# Nanobody variants against UPF0201 protein ENU05_01125

The target is UPF0201 protein ENU05_01125, from Nitrososphaerota.

Target sequence: MHVSIRSEIKPTEDEEKLLRAIRKIFPDVEFKINESYGRRFFIGESSEISSLKYVKENWRRRKVRSTAARLLREAVRPGIVSMRLSKQAAYVGVASILDFDEEPAIGSIEVEIETSDPEELIKWLTS

Starting nanobody, numbered sequentially along the chain: EVQLVESGGGLVQPGRSLTLSCAASGFTVGSYEMGWYRQAPGKQRELVAAINDVGTEYADSVKGRFTISRDNAKNSIYLQMNSLRPEDTALYYCAKARHGFQVLPPPENVDYWGQGTQVTVSS

Backbone model:
């Protein structure tokens, strides 16, 4: 299993504020800045399922697990569970999953999880 | 099993064009950064072009002449090489990044390499 996290640093954004927001959601993940294609990104990676613990507990605490499960299943691909999280919510420590038709102008926090059993992972995240 | 199979190499005269193809199996090309590298005799393997969901990138030496593209339906990537020069002579390799948001060119980020297809530009 492998967790990959990416968030574009828009030219109008405060880089340190965005990093602090992402670290609230993924406190055990180290992030670095990648510059490519004329754009800048925070990139974080982990092979540990514990990197997703805050997301799992946030969804449980906020009682949004069934909505999150539906959105995760709608986005699933062979061997990949993916989601986009709201930057605005992350600034206040909330893991808010975006619907497929939500396109914030400031972008999002993108998460892709490589797993041999996507359904097992979705159940774990939303249990 | 992951496999990358290159084709389309050959001997061509300077100024001519070639299209390289890389057919992938065992994974979805759209989920990873994919790239073309090349290696001339006695030289290190270098990135020529890369493509992912964000965009494309090219080595300065090929910019404006080469175009990388992707066909998700055929699970393949391509390299259109126009205005070929003798210095483009090399063994060309298809490459897959290890994880979904990793970028090329660092060799440690390459998960799988193809076998290579030879391009020779000579009069």
């Amino acid at each position: 299993m492998h967790v990959s996290i990416r968030s574009e640093i828009k030219p109008t954004e405060d880089e340190e504020k965005l990093l602090r927001a992402i670290r609230k959601i993924f406190p055990d993940v180290e992030f670095k800045i990648n510059e490519s294609y004329g754009r800048r990104f925070f990139i974080g990676e982990s092979s540990e399922i514990s990197s997703l613990k805050y997301v799992k507990e946030n969804w449980r605490r906020r009682k949004v697990r069934s909505t999150a499960a539906r959105l995760l299943r709608e986005a699933v691909r062979p061997g990949i569970v993916s989601m986009r999280l709201s930057k605005q919510a992350a600034y206040v420590g909330v893991a808010s999953i975006l619907d497929f038709d939500e396109e914030p102008a400031i972008g999002s926090i993108e998460v892709e999880i490589e797993t041999s059993d996507p359904e097992e992972l979705i159940k774990w995240l939303t249990s | 099993e992951v496999q990358l199979v290159e084709s389309g190499g050959g001997l061509v005269q300077p100024g001519r064009s070639l299209t390289l193809s890389c057919a992938a199996s065992g994974f979805t090309v759209g989920s990873y950064e994919m790239g073309w590298y090349r290696q001339a005799p006695g030289k290190q393997r270098e990135l020529v072009a890369a493509i992912n969901d964000v965009g494309t990138e090219y080595a300065d030496s090929v910019k404006g002449r080469f175009t990388i593209s992707r066909d998700n339906a055929k699970n393949s990537i391509y390299l259109q090489m126009n205005s070929l020069r003798p210095e483009d002579t090399a063994l060309y390799y298809c490459a897959k990044a290890r994880h979904g948001f990793q970028v090329l060119p660092p060799p440690e980020n390459v998960d799988y390499w193809g076998q290579g297809t030879q391009v020779t530009v000579s009069s």

All structures and shifts in binding described here are computed predictions, unconfirmed by measurement.

## Mutant 1

Q: What does p.Arg98Lys, in the binder's CDR3, do?

A: Predicted binding is about the same. Both positively charged side chains only graze target Glu114. The starting design remains the parent sequence, the best so far, on which each new mutant is built.

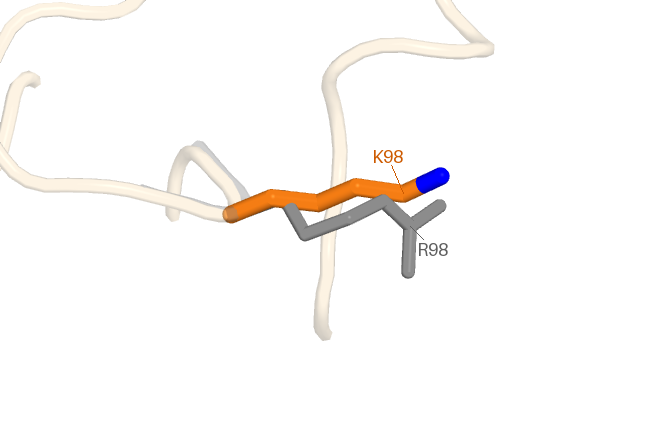
The p.Arg98Lys change, old side chain gray and new orange, with no target residue (blue elsewhere) close enough to draw. These views use one predicted model apiece and draw its polar contacts as dashes; the text goes by what most predictions agree on, which may be fewer bonds.

## Mutant 2

Q: How does p.Glu57Tyr, in CDR2, fare?

A: It is favored by the calculation and joins the parent sequence. Both residues lie against target Tyr37, but an aromatic ring probably suits that neighbor better than a carboxylate does.

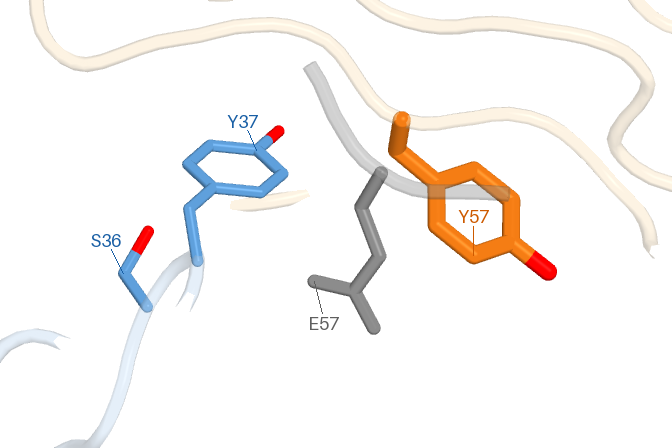
The p.Glu57Tyr change beside target Ser36 and Tyr37.

## Mutant 3

Q: What follows from p.Asn52Trp in CDR2?

A: The mutant is expected to be a much weaker binder. Binder Asn52 rests against target Tyr37, whereas the tryptophan version cannot be placed reliably on the target. The rigid double ring may be too large here.

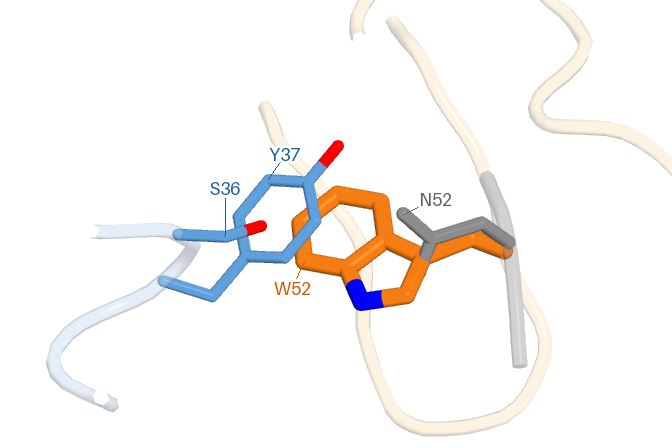
The p.Asn52Trp mutant overlaid on the parent pose, with target Ser36 and Tyr37.

## Mutant 4

Q: How does the calculation treat p.His99Arg in CDR3?

A: It is strongly disfavored. Binder His99 contacts target His2 and hydrogen-bonds to target Glu114. Although arginine could pair with a glutamate, no dependable complex emerges, suggesting that histidine's compact shape matters more than added charge.

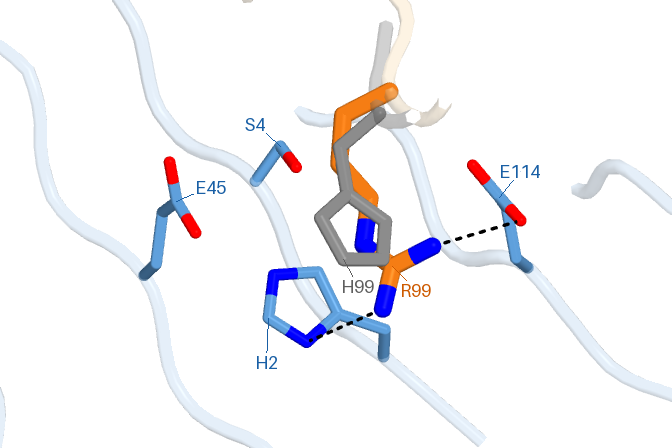
The p.His99Arg change among target His2, Ser4, Glu45 and Glu114.

## Mutant 5

Q: What is the effect of p.Gly55Trp in CDR2?

A: This is a far poorer predicted binder. Binder Gly55 just brushes target Tyr37, and with tryptophan the binding orientation becomes uncertain. The loop may need glycine's small size or backbone freedom.

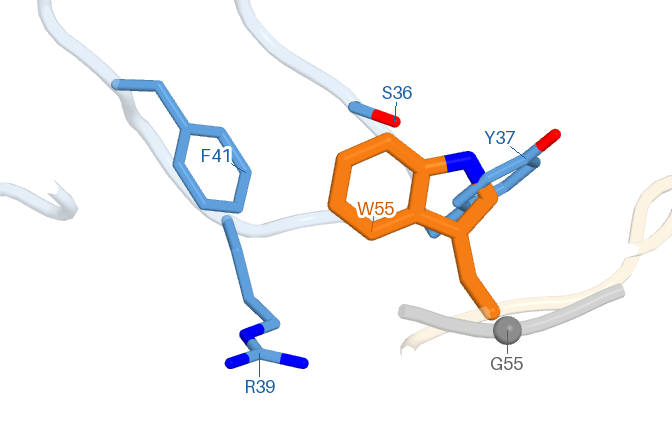
The p.Gly55Trp mutant overlaid on the parent pose, with target Ser36, Tyr37, Arg39 and Phe41.

## Mutant 6

Q: What happens with p.Phe101Leu in CDR3?

A: Much weaker binding is expected. Binder Phe101 lies across target Ser4, Ile5, Arg6, Glu110 and Glu112, all in strands. Leucine yields no trustworthy placement, so hydrophobicity alone seems unable to replace the broad, flat ring.

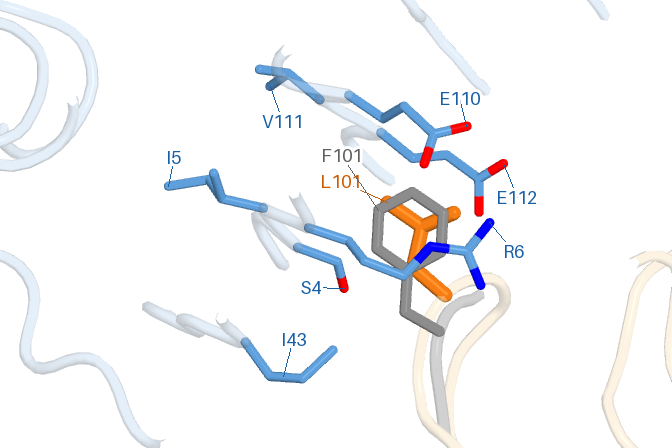
The p.Phe101Leu change, with target residues including Ser4, Ile5, Arg6, Glu110 and Glu112.

## Mutant 7

Q: How does p.Ala50Glu, in CDR2, compare with the parent sequence?

A: The calculation heavily disfavors it. Binder Ala50 hardly reaches target Tyr37, and the mutant has no well-defined binding mode. That faint contact does not explain the loss; perhaps a longer, charged side chain cannot be accommodated.

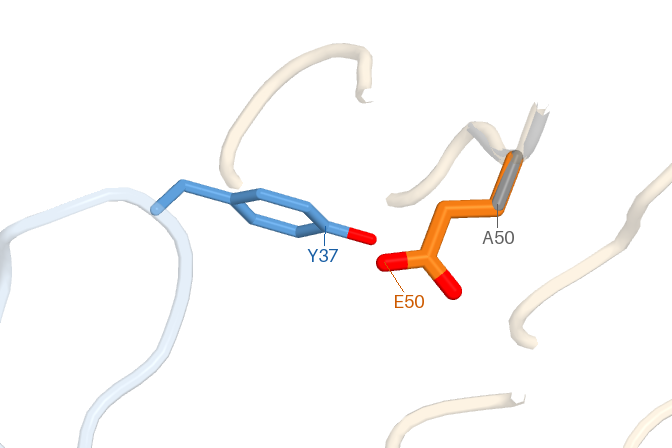
The p.Ala50Glu mutant overlaid on the parent pose, with target Tyr37.

## Mutant 8

Q: What does p.Thr28Pro do in CDR1?

A: It gives a better predicted binder and is carried forward. Threonine only skims target Arg77 and Pro78, while proline settles against target Ile80. Its nonpolar ring plausibly suits isoleucine and may also steady the loop.

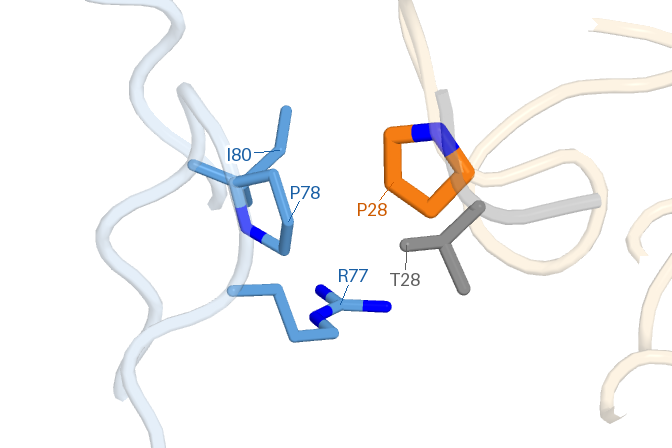
The p.Thr28Pro change near target Arg77, Pro78 and Ile80.

## Mutant 9

Q: How does p.Asp53Tyr, in CDR2, fare?

A: It is expected to be a far weaker binder. Binder Asp53 forms a salt bridge with target Arg6, though it sits near the like-charged target Glu110. Tyrosine removes the charge, and the modelled complex becomes unreliable. The bridge apparently outweighs the repulsion.

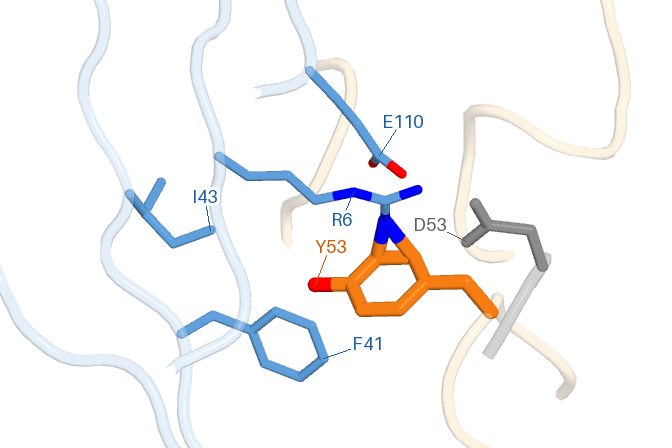
The p.Asp53Tyr change with target Arg6, Phe41, Ile43 and Glu110.

## Mutant 10

Q: What comes of p.Phe101Asn in CDR3?

A: It is sharply disfavored by the calculation, which finds no convincing placement. Small, polar asparagine probably cannot cover the target strands around Ser4, Arg6 and Glu112 as phenylalanine does.

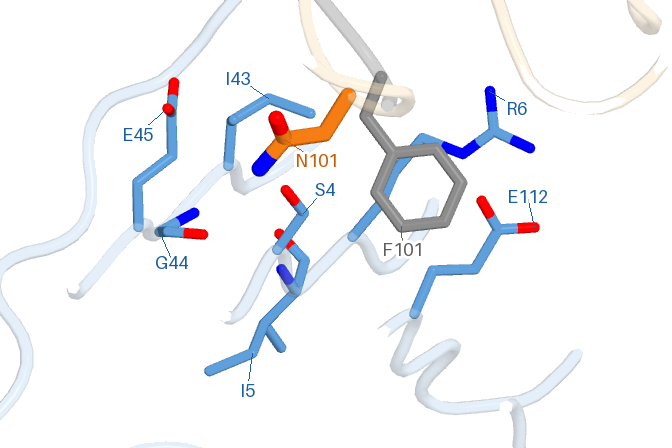
The p.Phe101Asn mutant overlaid on the parent pose, with target residues including Ser4, Ile5, Arg6 and Glu112.

## Mutant 11

Q: And p.Asp53Ile, in CDR2?

A: The result is a much poorer predicted binder, with uncertain geometry. Isoleucine and tyrosine differ in shape, but neither can form aspartate's salt bridge to target Arg6, which points to the lost charge as the shared cause.

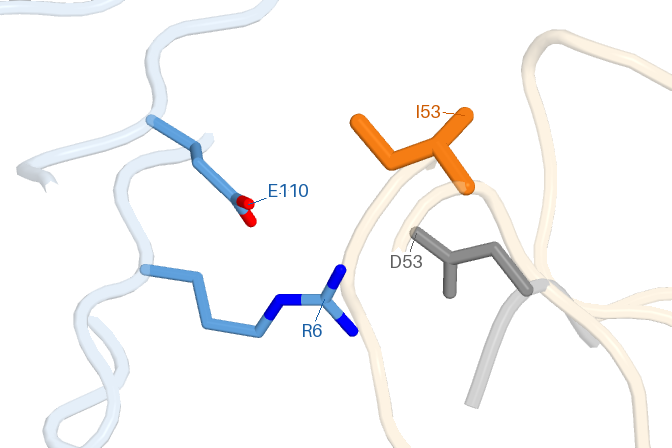
The p.Asp53Ile change beside target Arg6 and Glu110.

## Mutant 12

Q: What is the effect of p.Gly100Pro in CDR3?

A: The mutant is expected to be a much stronger binder and becomes the parent sequence. Proline keeps glycine's backbone hydrogen bond to target Ser4 and adds packing against target Glu112 and Glu114. It may also hold the loop in shape between binder His99 and Phe101.

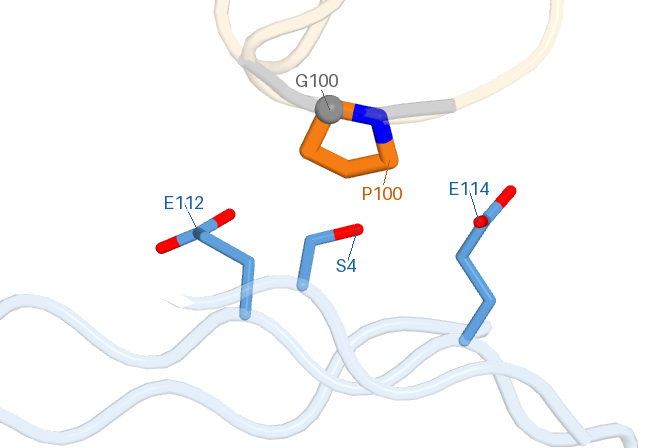
The p.Gly100Pro change with target Ser4, Glu112 and Glu114.

## Mutant 13

Q: How does the calculation treat p.Val54Ala in CDR2?

A: It is disfavored. Valine touches target Tyr37, Arg39 and Phe41, but alanine reaches only Tyr37. The lost nonpolar packing is the likely cost.

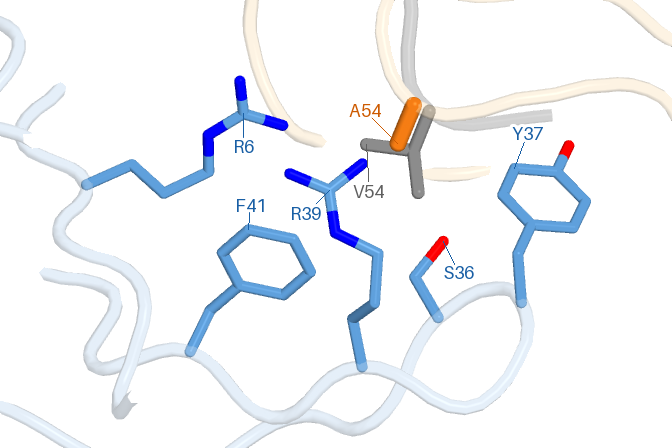
The p.Val54Ala change among target Arg6, Ser36, Tyr37, Arg39 and Phe41.

## Mutant 14

Q: What happens with p.Thr56Phe in CDR2?

A: Predicted binding is essentially unchanged, and the parent sequence keeps threonine. Either residue makes only glancing contact with target Tyr37, so the added ring appears to go unused.

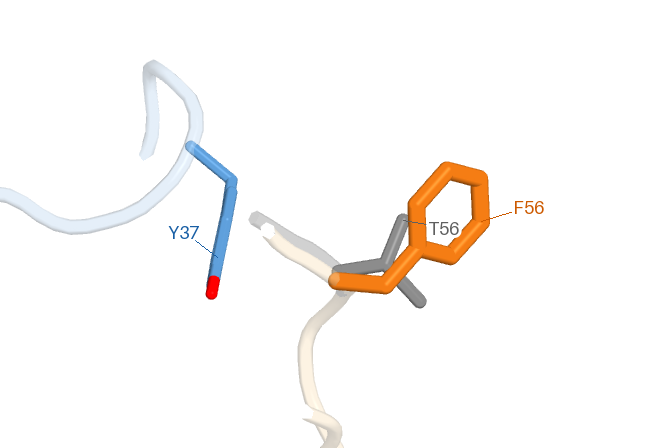
The p.Thr56Phe change near target Tyr37.

## Mutant 15

Q: What follows from p.Gly55Asp in CDR2?

A: It makes a poorer predicted binder. Aspartate meets target Tyr37 more fully than glycine does, and binder Ser31 gains contact with target Ile80, but binder Val54 loses target Phe41. Together with the tryptophan result, this suggests that a side chain here disturbs the loop's fit.

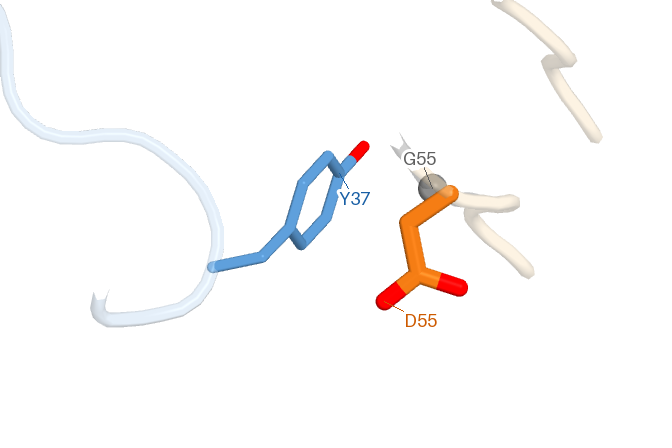
The p.Gly55Asp change beside target Tyr37.

## Mutant 16

Q: How does p.Val54Leu, in CDR2, compare with the parent sequence?

A: The calculation rates them about equally, so valine stays. Leucine retains target Tyr37 and Phe41 while trading target Arg39 for Arg6. Unlike alanine, it seems large enough to fill this patch.

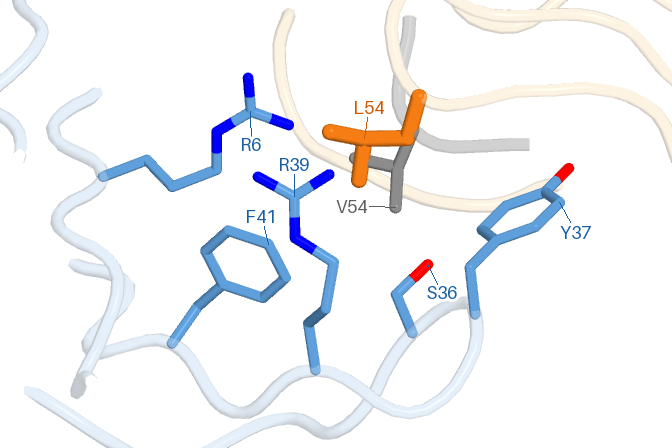
The p.Val54Leu change among target Arg6, Ser36, Tyr37, Arg39 and Phe41.

## Mutant 17

Q: What does p.Phe101Gln do in CDR3?

A: A far weaker binder is expected. Glutamine still meets target Ser4 and Arg6 but gives up Ile5, Glu110 and Glu112. As with leucine and asparagine, the ring's breadth appears to be what is missing.

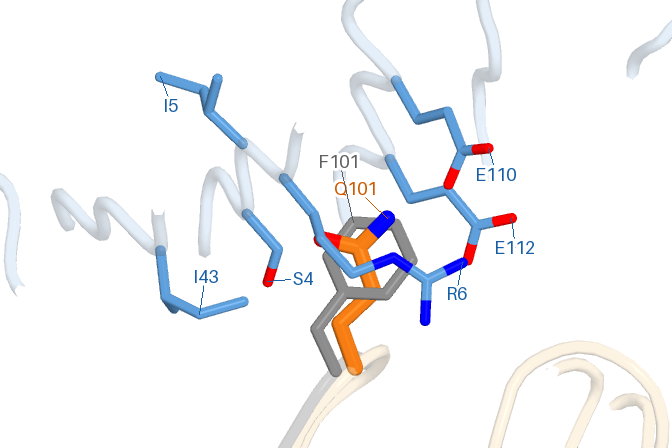
The p.Phe101Gln change with target Ser4, Ile5, Arg6, Ile43, Glu110 and Glu112.

## Mutant 18

Q: How does p.Asn52Met, in CDR2, fare?

A: It is a comparable predicted binder and is not adopted. In the current parent sequence, Asn52 only grazes target Tyr37. Methionine packs against that ring without evident benefit, and its flexibility may explain why it is tolerated where tryptophan is not.

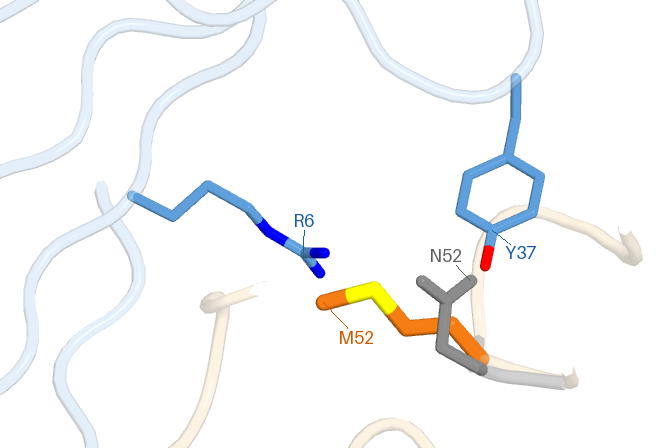
The p.Asn52Met change near target Arg6 and Tyr37.

## What this target wants from a binder

The best design combines p.Thr28Pro, p.Glu57Tyr and p.Gly100Pro. It is a far better predicted binder than the start, and its interface is modelled with confidence.

Final sequence: EVQLVESGGGLVQPGRSLTLSCAASGFPVGSYEMGWYRQAPGKQRELVAAINDVGTYYADSVKGRFTISRDNAKNSIYLQMNSLRPEDTALYYCAKARHPFQVLPPPENVDYWGQGTQVTVSS

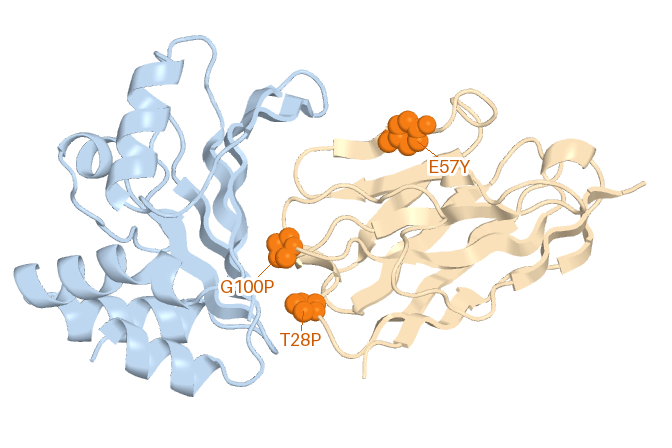
The final complex, target pale blue and binder pale orange, with the side chains from p.Thr28Pro, p.Glu57Tyr and p.Gly100Pro as orange spheres.

The predictions favor a CDR3 that fits closely against the target's strands. That means histidine at binder position 99 for target His2 and Glu114, proline at 100 for target Ser4, Glu112 and Glu114, and a broad phenylalanine ring at 101. Binder Gln102 adds a hydrogen bond to target Glu45, though no mutant tests it.

In CDR2, they favor aspartate at 53 to pair with target Arg6, and valine or leucine at 54 against target Tyr37 and Phe41. Tyrosine is preferred to glutamate at 57, although it is not among the final model's main contacts. In CDR1, proline is favored at 28, against target Ile80, while the unvaried binder Ser31 and Tyr32 hydrogen-bond to target Arg77 and Glu114, respectively.

For the binder, the predictions argue against losing the ring at 101 or the charge at 53, shrinking 54, or replacing Gly55, and against glutamate at 50, tryptophan at 52 and arginine at 99. Extra contact is not enough by itself: it appears to help only when the existing fit is preserved.